The surface that this binder covers is mostly helical, a mix of aromatic side chains, small glycines and alanines, and charged groups, with a few loop residues alongside. It belongs to a winged helix-turn-helix domain-containing protein from Methanosarcinaceae, and the binder is a nanobody.

Target sequence: MTEYMNFKIGEAAGALYHRLEEGECSLNQIKNYLSSNGFDSQMALMAIGWLAREDKIVLNRGSNRWSVRLNE

Starting nanobody: QVQLVESGGGLAQAGGSLRLSCAASGRTFSALTVAWFRQPPGKEREFVAAGFWFGFFTYYADSVKGRFTISRDNAKNTVYLQMNSLKPEDTAVYYCAARRRPGDLGPDDFDYWGQGTQVTVSS

Every structure and outcome here is a computational prediction, and none is a laboratory measurement. Residues are numbered sequentially along each chain, not by an antibody scheme. Substitutions are always in the binder, and each step starts from the running best, initially the starting nanobody.

For the L32F and Y59K variant, predicted affinity falls relative to the starting design. In CDR2, Y59 lies against target E3, Y4 and F7, whereas L32 in CDR1 has no steady partner. The variant cannot be placed reliably on the target. Loss of the aromatic ring is a plausible cause, though L32F may contribute.

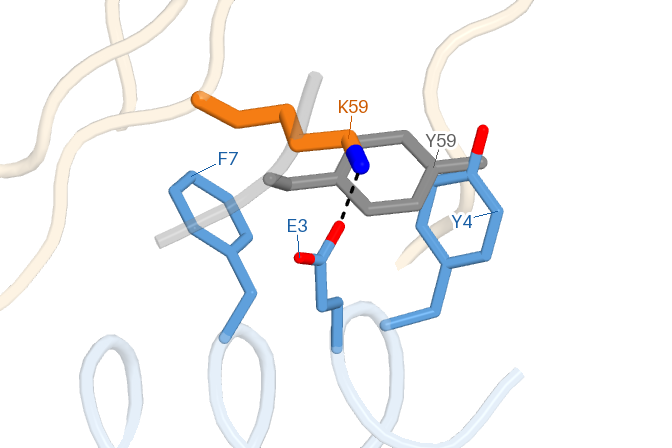
Y59K beside target E3, Y4 and F7, with the old side chain gray, the new one orange and target residues blue. Here and below, any dashes link polar atoms that lie close in one sampled model; some don't hold up in repeat predictions, and the text doesn't count them.

The variant with F52S, F57Y and P102G has higher predicted affinity and becomes the running best. The small S52 sits against target F7, G10 and E11, where phenylalanine covered G10, A13 and G14. Y57, with its added hydroxyl, makes hydrogen bonds to target W50 and E54. In CDR3, G102 trades proline's packing against target E11, A15 and F39 for a main-chain hydrogen bond with target N37. The new polar pairings may outweigh the backbone bonds lost from binder A31 and F54.

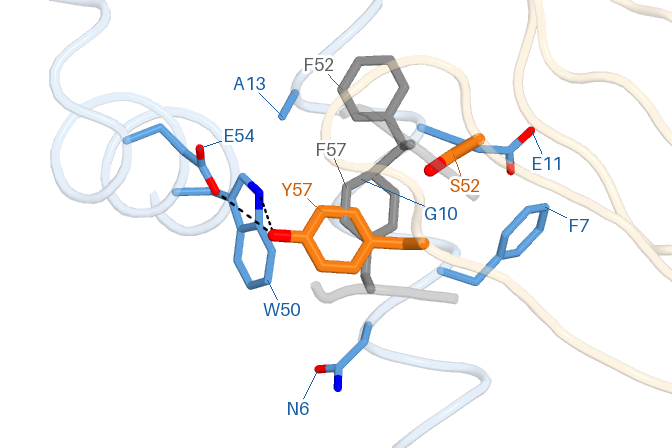
F57Y and F52S with target N6, F7, G10, E11, W50 and E54.

After V34M, W53Y and R100Y, modelled binding moves upward, and all three are carried forward. W53 had no lasting contact, but Y53 settles among target A13, G14, Y17, W50 and L51 and hydrogen-bonds to target E54. Tyrosine seems suited to this nonpolar patch with an acidic edge. Y100 rests on target H18, replacing an arginine that had by now disengaged, and binder T28 gains a hydrogen bond to target E21. M34, like the valine before it, has no steady partner.

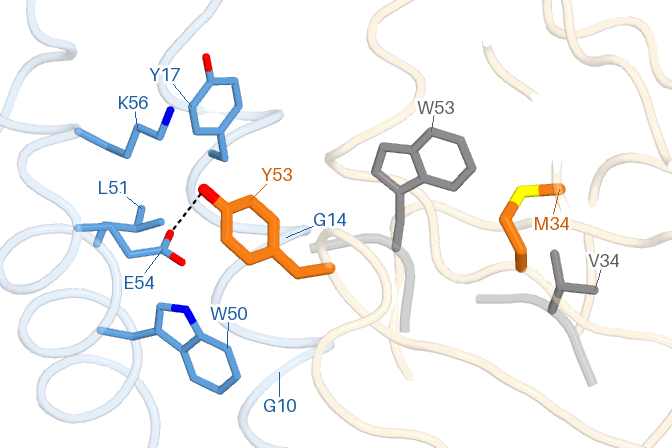
W53Y and V34M with target G14, Y17, W50, L51 and E54.

Compared with the running best, the binder carrying G51N, Y57R and L105T shows a predicted loss of affinity. R57 keeps tyrosine's neighbors, target N6, F7 and W50, but a flexible cation may suit them less than a ring does. N51 only grazes target F7, as glycine did, and T105 gives up a faint contact with target Y4 and F7.

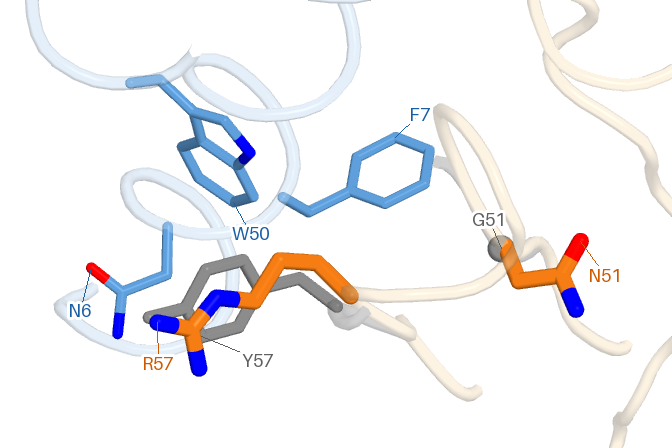
Y57R and G51N with target N6, F7 and W50.

For the A50S, Y53R and T58R variant, computed affinity falls sharply. R53 still reaches target G14 and Y17 but loses A13, W50, L51 and the hydrogen bond to E54, and binder T28 lets go of the target. Vacating the nonpolar patch is the likeliest cost, since S50 still meets target F7 and R58 forfeits only marginal contacts.

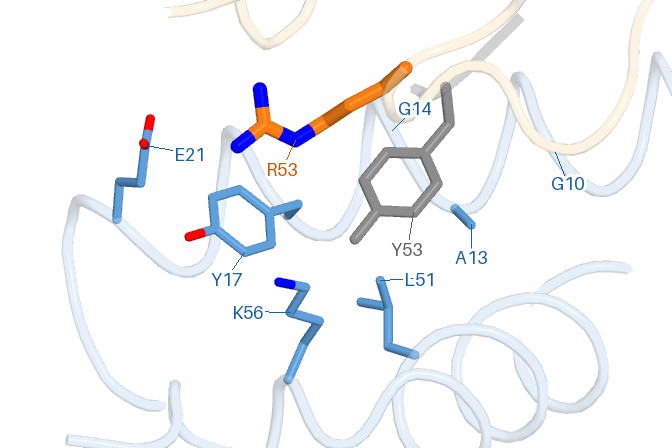
Y53R with target G10, A13, G14, Y17 and L51.

The variant with Y57A and G102S has lower predicted affinity than the running best. Alanine scarcely reaches target N6, F7 and W50, and binder Y53 loses its hydrogen bond. S102 keeps the main-chain link to target N37, adds a hydrogen bond to target K8 and touches G38 and F39 in the target loop. These additions apparently do not make up for the missing ring.

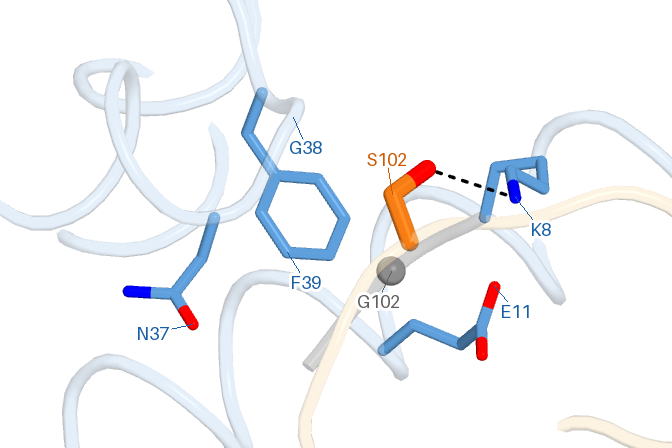
G102S with target K8, E11, N37, G38 and F39.

After the reversions M34V and G102P, modelled binding moves steeply downward. P102 meets target F39, but the main-chain bond to target N37 disappears, as does binder R101's contact there. Proline lacks an amide hydrogen and restricts the backbone, which could prevent a pairing that both glycine and serine allow. Position 34 stays off the target, although an effect within the nanobody remains possible.

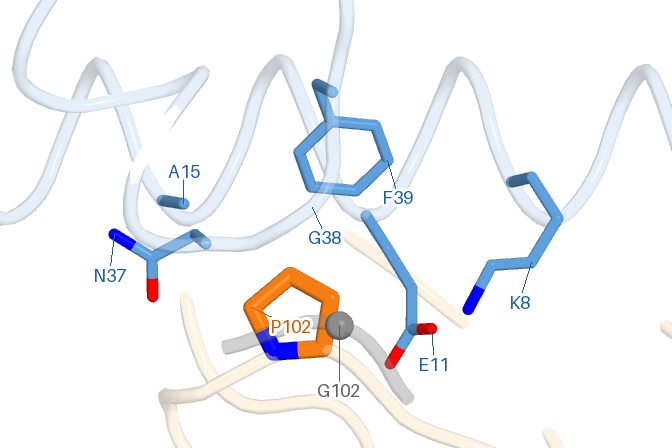
G102P with target E11, A15, N37, G38 and F39.

Against the running best, the binder carrying A31S, Y57H and Y59H shows a computed loss of affinity. S31 retains alanine's contacts with target G14 and Y17. H57 keeps its neighbors and adds a hydrogen bond to the backbone of target N6, while H59 no longer reaches target E3. The smaller, more polar rings may cover this aromatic surface less well.

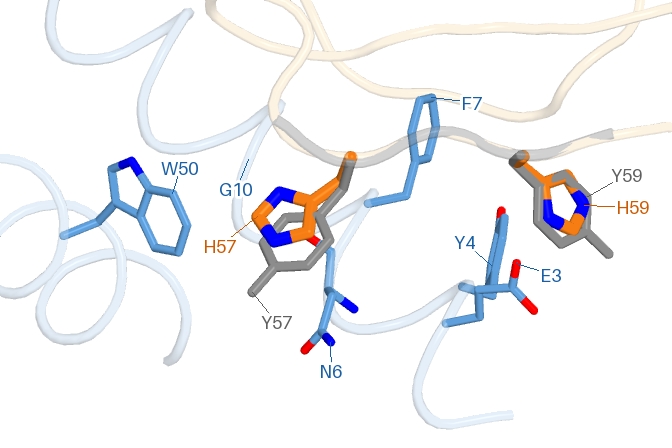
Y57H and Y59H with target E3, Y4, N6, F7 and W50.

For the G51Y, F54L and R101K variant, expected affinity falls a long way. Y51 merely brushes target F7, L54 exchanges a slight touch on target K56 for contact with target E54, and K101 stays against target N37. Binder Y53 loses its hydrogen bond, but the contacts otherwise do little to explain so large a drop.

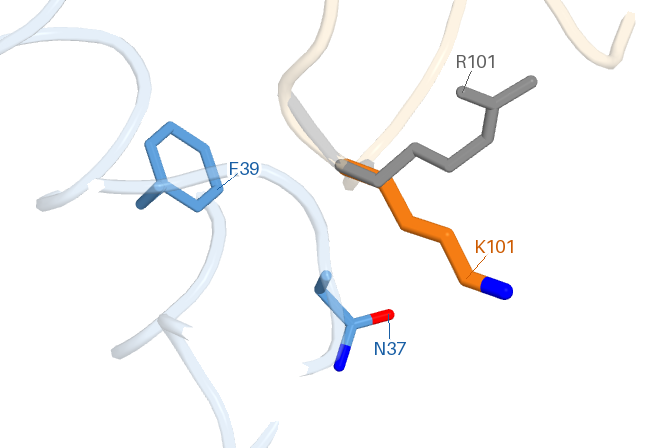
R101K with target N37 and F39.

The variant with R27Q and F54K has higher predicted affinity and takes over as the running best. Where phenylalanine only skimmed target K56, binder K54 forms a salt bridge with target E54, despite the like charge of K56 nearby. Q27 surrenders a salt bridge to target E22 and just grazes target H18. The new ion pair is the more evident explanation, though neither substitution is tested alone.

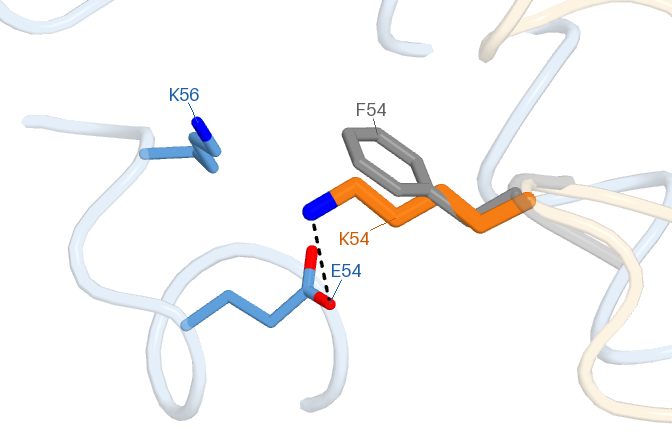
F54K with target E54 and K56.

After Q27R, A31L and T33A, modelled binding moves far downward. No dependable arrangement of the complex emerges, so only the old contacts offer clues. T33 lay against target F7 and hydrogen-bonded to target E11, a bond that alanine's side chain cannot make. A31 faced target G14 and Y17, where leucine may be too bulky.

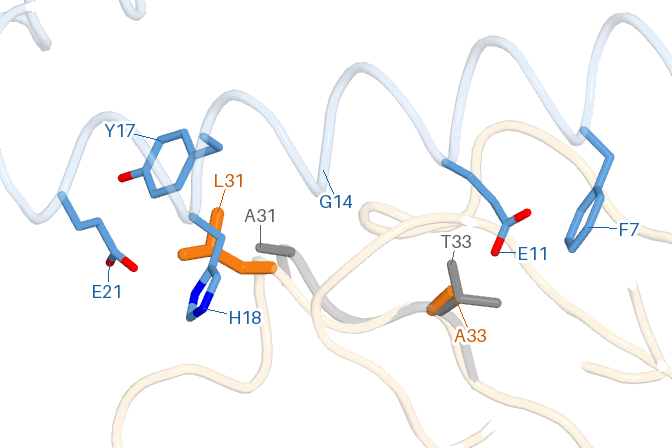
A31L and T33A, laid onto the earlier design's pose, with target F7, E11, G14 and Y17.

Relative to the running best, the binder carrying A50L, T58F and R101K shows a large predicted loss of affinity. L50 still meets target F7, K101 still meets target N37, and F58 finds no steady partner. The whole binder shifts, however, taking its A31 away from target G14 and Y17. Extra bulk over F7 might force that movement.

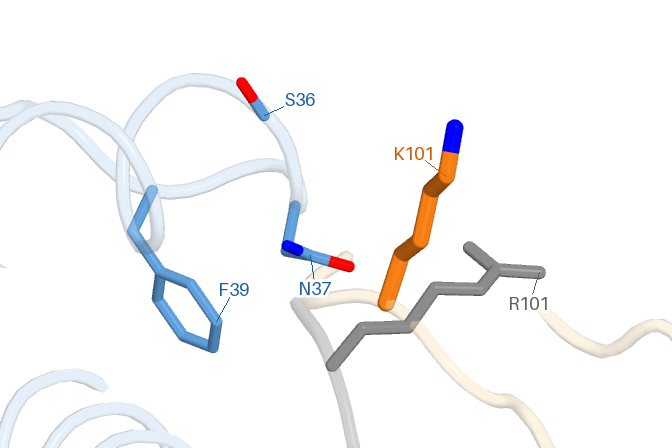
R101K with target S36, N37 and F39.

For the T58P, Y59W and D104P variant, computed affinity falls steeply. Its placement is too uncertain to give new contacts. Of the replaced residues, only Y59 was firmly engaged, against target E3, Y4 and F7. Tryptophan may not fit there, or the prolines may distort their loops.

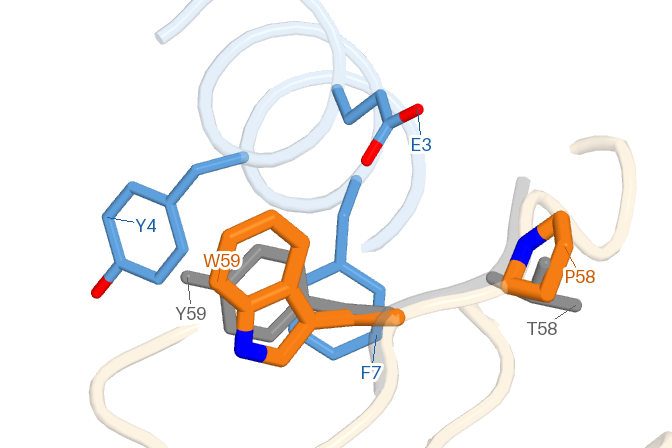
Y59W and T58P, laid onto the earlier design's pose, with target E3, Y4 and F7.

The variant with A31L, Y53W and Y57F has much lower predicted affinity. W53 covers most of tyrosine's patch but makes no hydrogen bond to target E54, and binder K54 loses its salt bridge to that same glutamate. L31 moves from target G14 toward H18, and binder T28 loses its bond to target E21. F57 keeps the earlier packing, so the broken polar links seem the likelier cause.

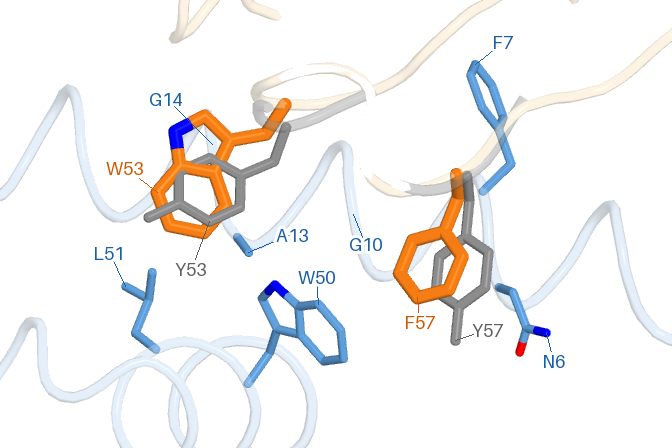
Y53W and Y57F with target N6, F7, A13, G14, W50 and L51.

After G51A and Y100F, modelled binding moves downward. F100 rests on target H18 as tyrosine did, and A51 remains at the fringe of target F7. Binder A31 slips off target Y17, but the contacts give no clear reason for the decline.

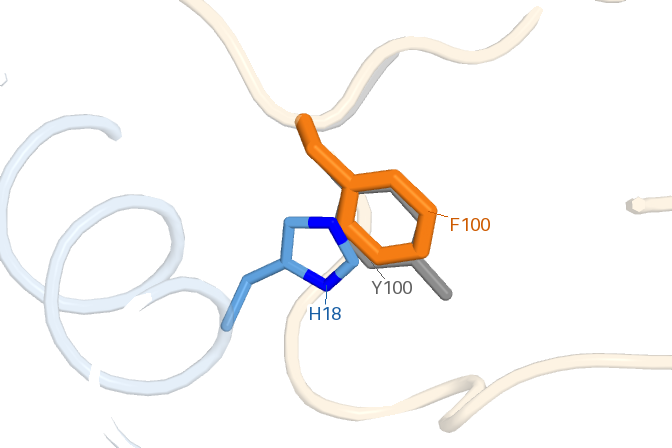
Y100F with target H18.

Beside the running best, the binder carrying T58Y and L105N shows a large computed loss of affinity. Y58 loses threonine's light touch on target E3 and F7, while N105, like leucine, only skims target Y4 and F7. Binder A31 parts from target Y17, and binder Y53 no longer lies snugly against target E54, which suggests an indirect effect on how the loops sit.

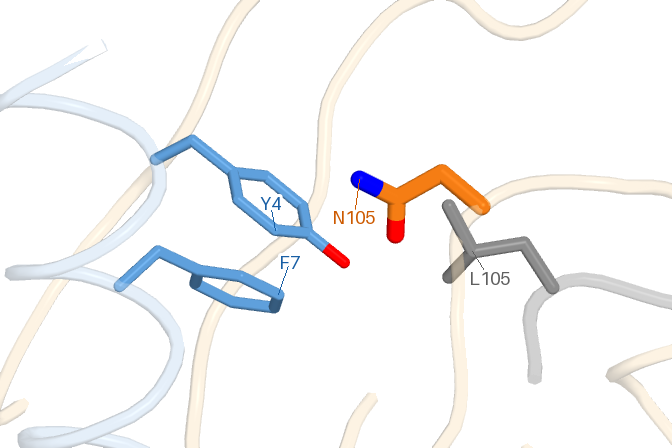
L105N with target Y4 and F7.

For the Q27R, K54S and Y100R variant, predicted affinity falls sharply. The short, neutral S54 cannot keep the salt bridge to target E54, and R27 does not recover its former one. R100 stays on target H18, but binder T28 and A31 lose contacts, so a loosened CDR1 may add to the cost.

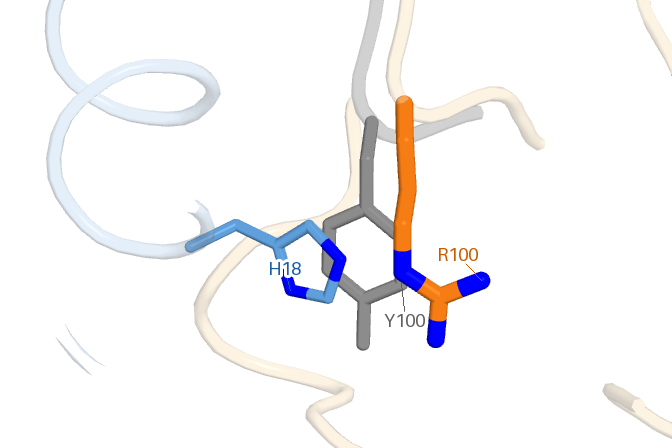
Y100R with target H18.

The best design overall carries R27Q, V34M, F52S, W53Y, F54K, F57Y, R100Y and P102G. It is predicted to bind far better than the starting nanobody, and its interface is modelled with confidence.

Final sequence: QVQLVESGGGLAQAGGSLRLSCAASGQTFSALTMAWFRQPPGKEREFVAAGSYKGFYTYYADSVKGRFTISRDNAKNTVYLQMNSLKPEDTAVYYCAARYRGGDLGPDDFDYWGQGTQVTVSS

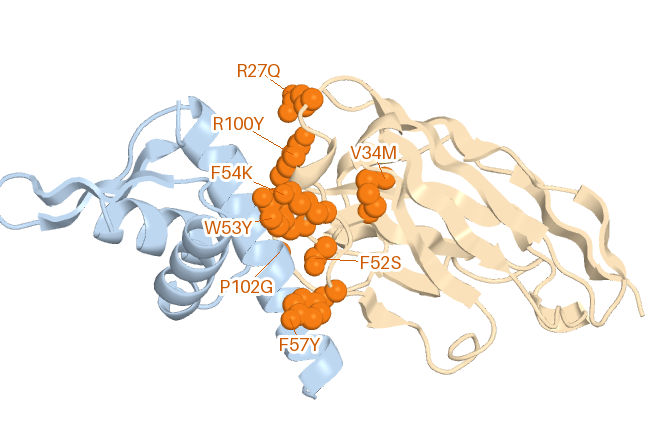
The whole final complex, with the target pale blue, the binder pale orange and side chains that differ from the start as orange spheres.

The predictions favor a binder whose CDR2 lays tyrosines over the target's helical face: Y53 on the patch around target G14, W50 and L51, Y57 against target N6, F7 and W50, and Y59 against target E3, Y4 and F7. Target E54 is best served by both a hydrogen bond from Y53 and a positive charge at binder position 54. Small side chains are favored at binder positions 31, 50 and 52, along with glycine at 102 for pairing with target N37 and tyrosine at 100 over target H18. Binder T28, T33, R99 and K65 supply polar partners for the target glutamates E21, E11 and E3.

The predictions disfavor proline at binder position 102, replacement of the CDR2 tyrosines, added bulk at 31, 50 or 51, and large residues or proline at 58. Because the substitutions come in groups, each of these preferences remains an inference.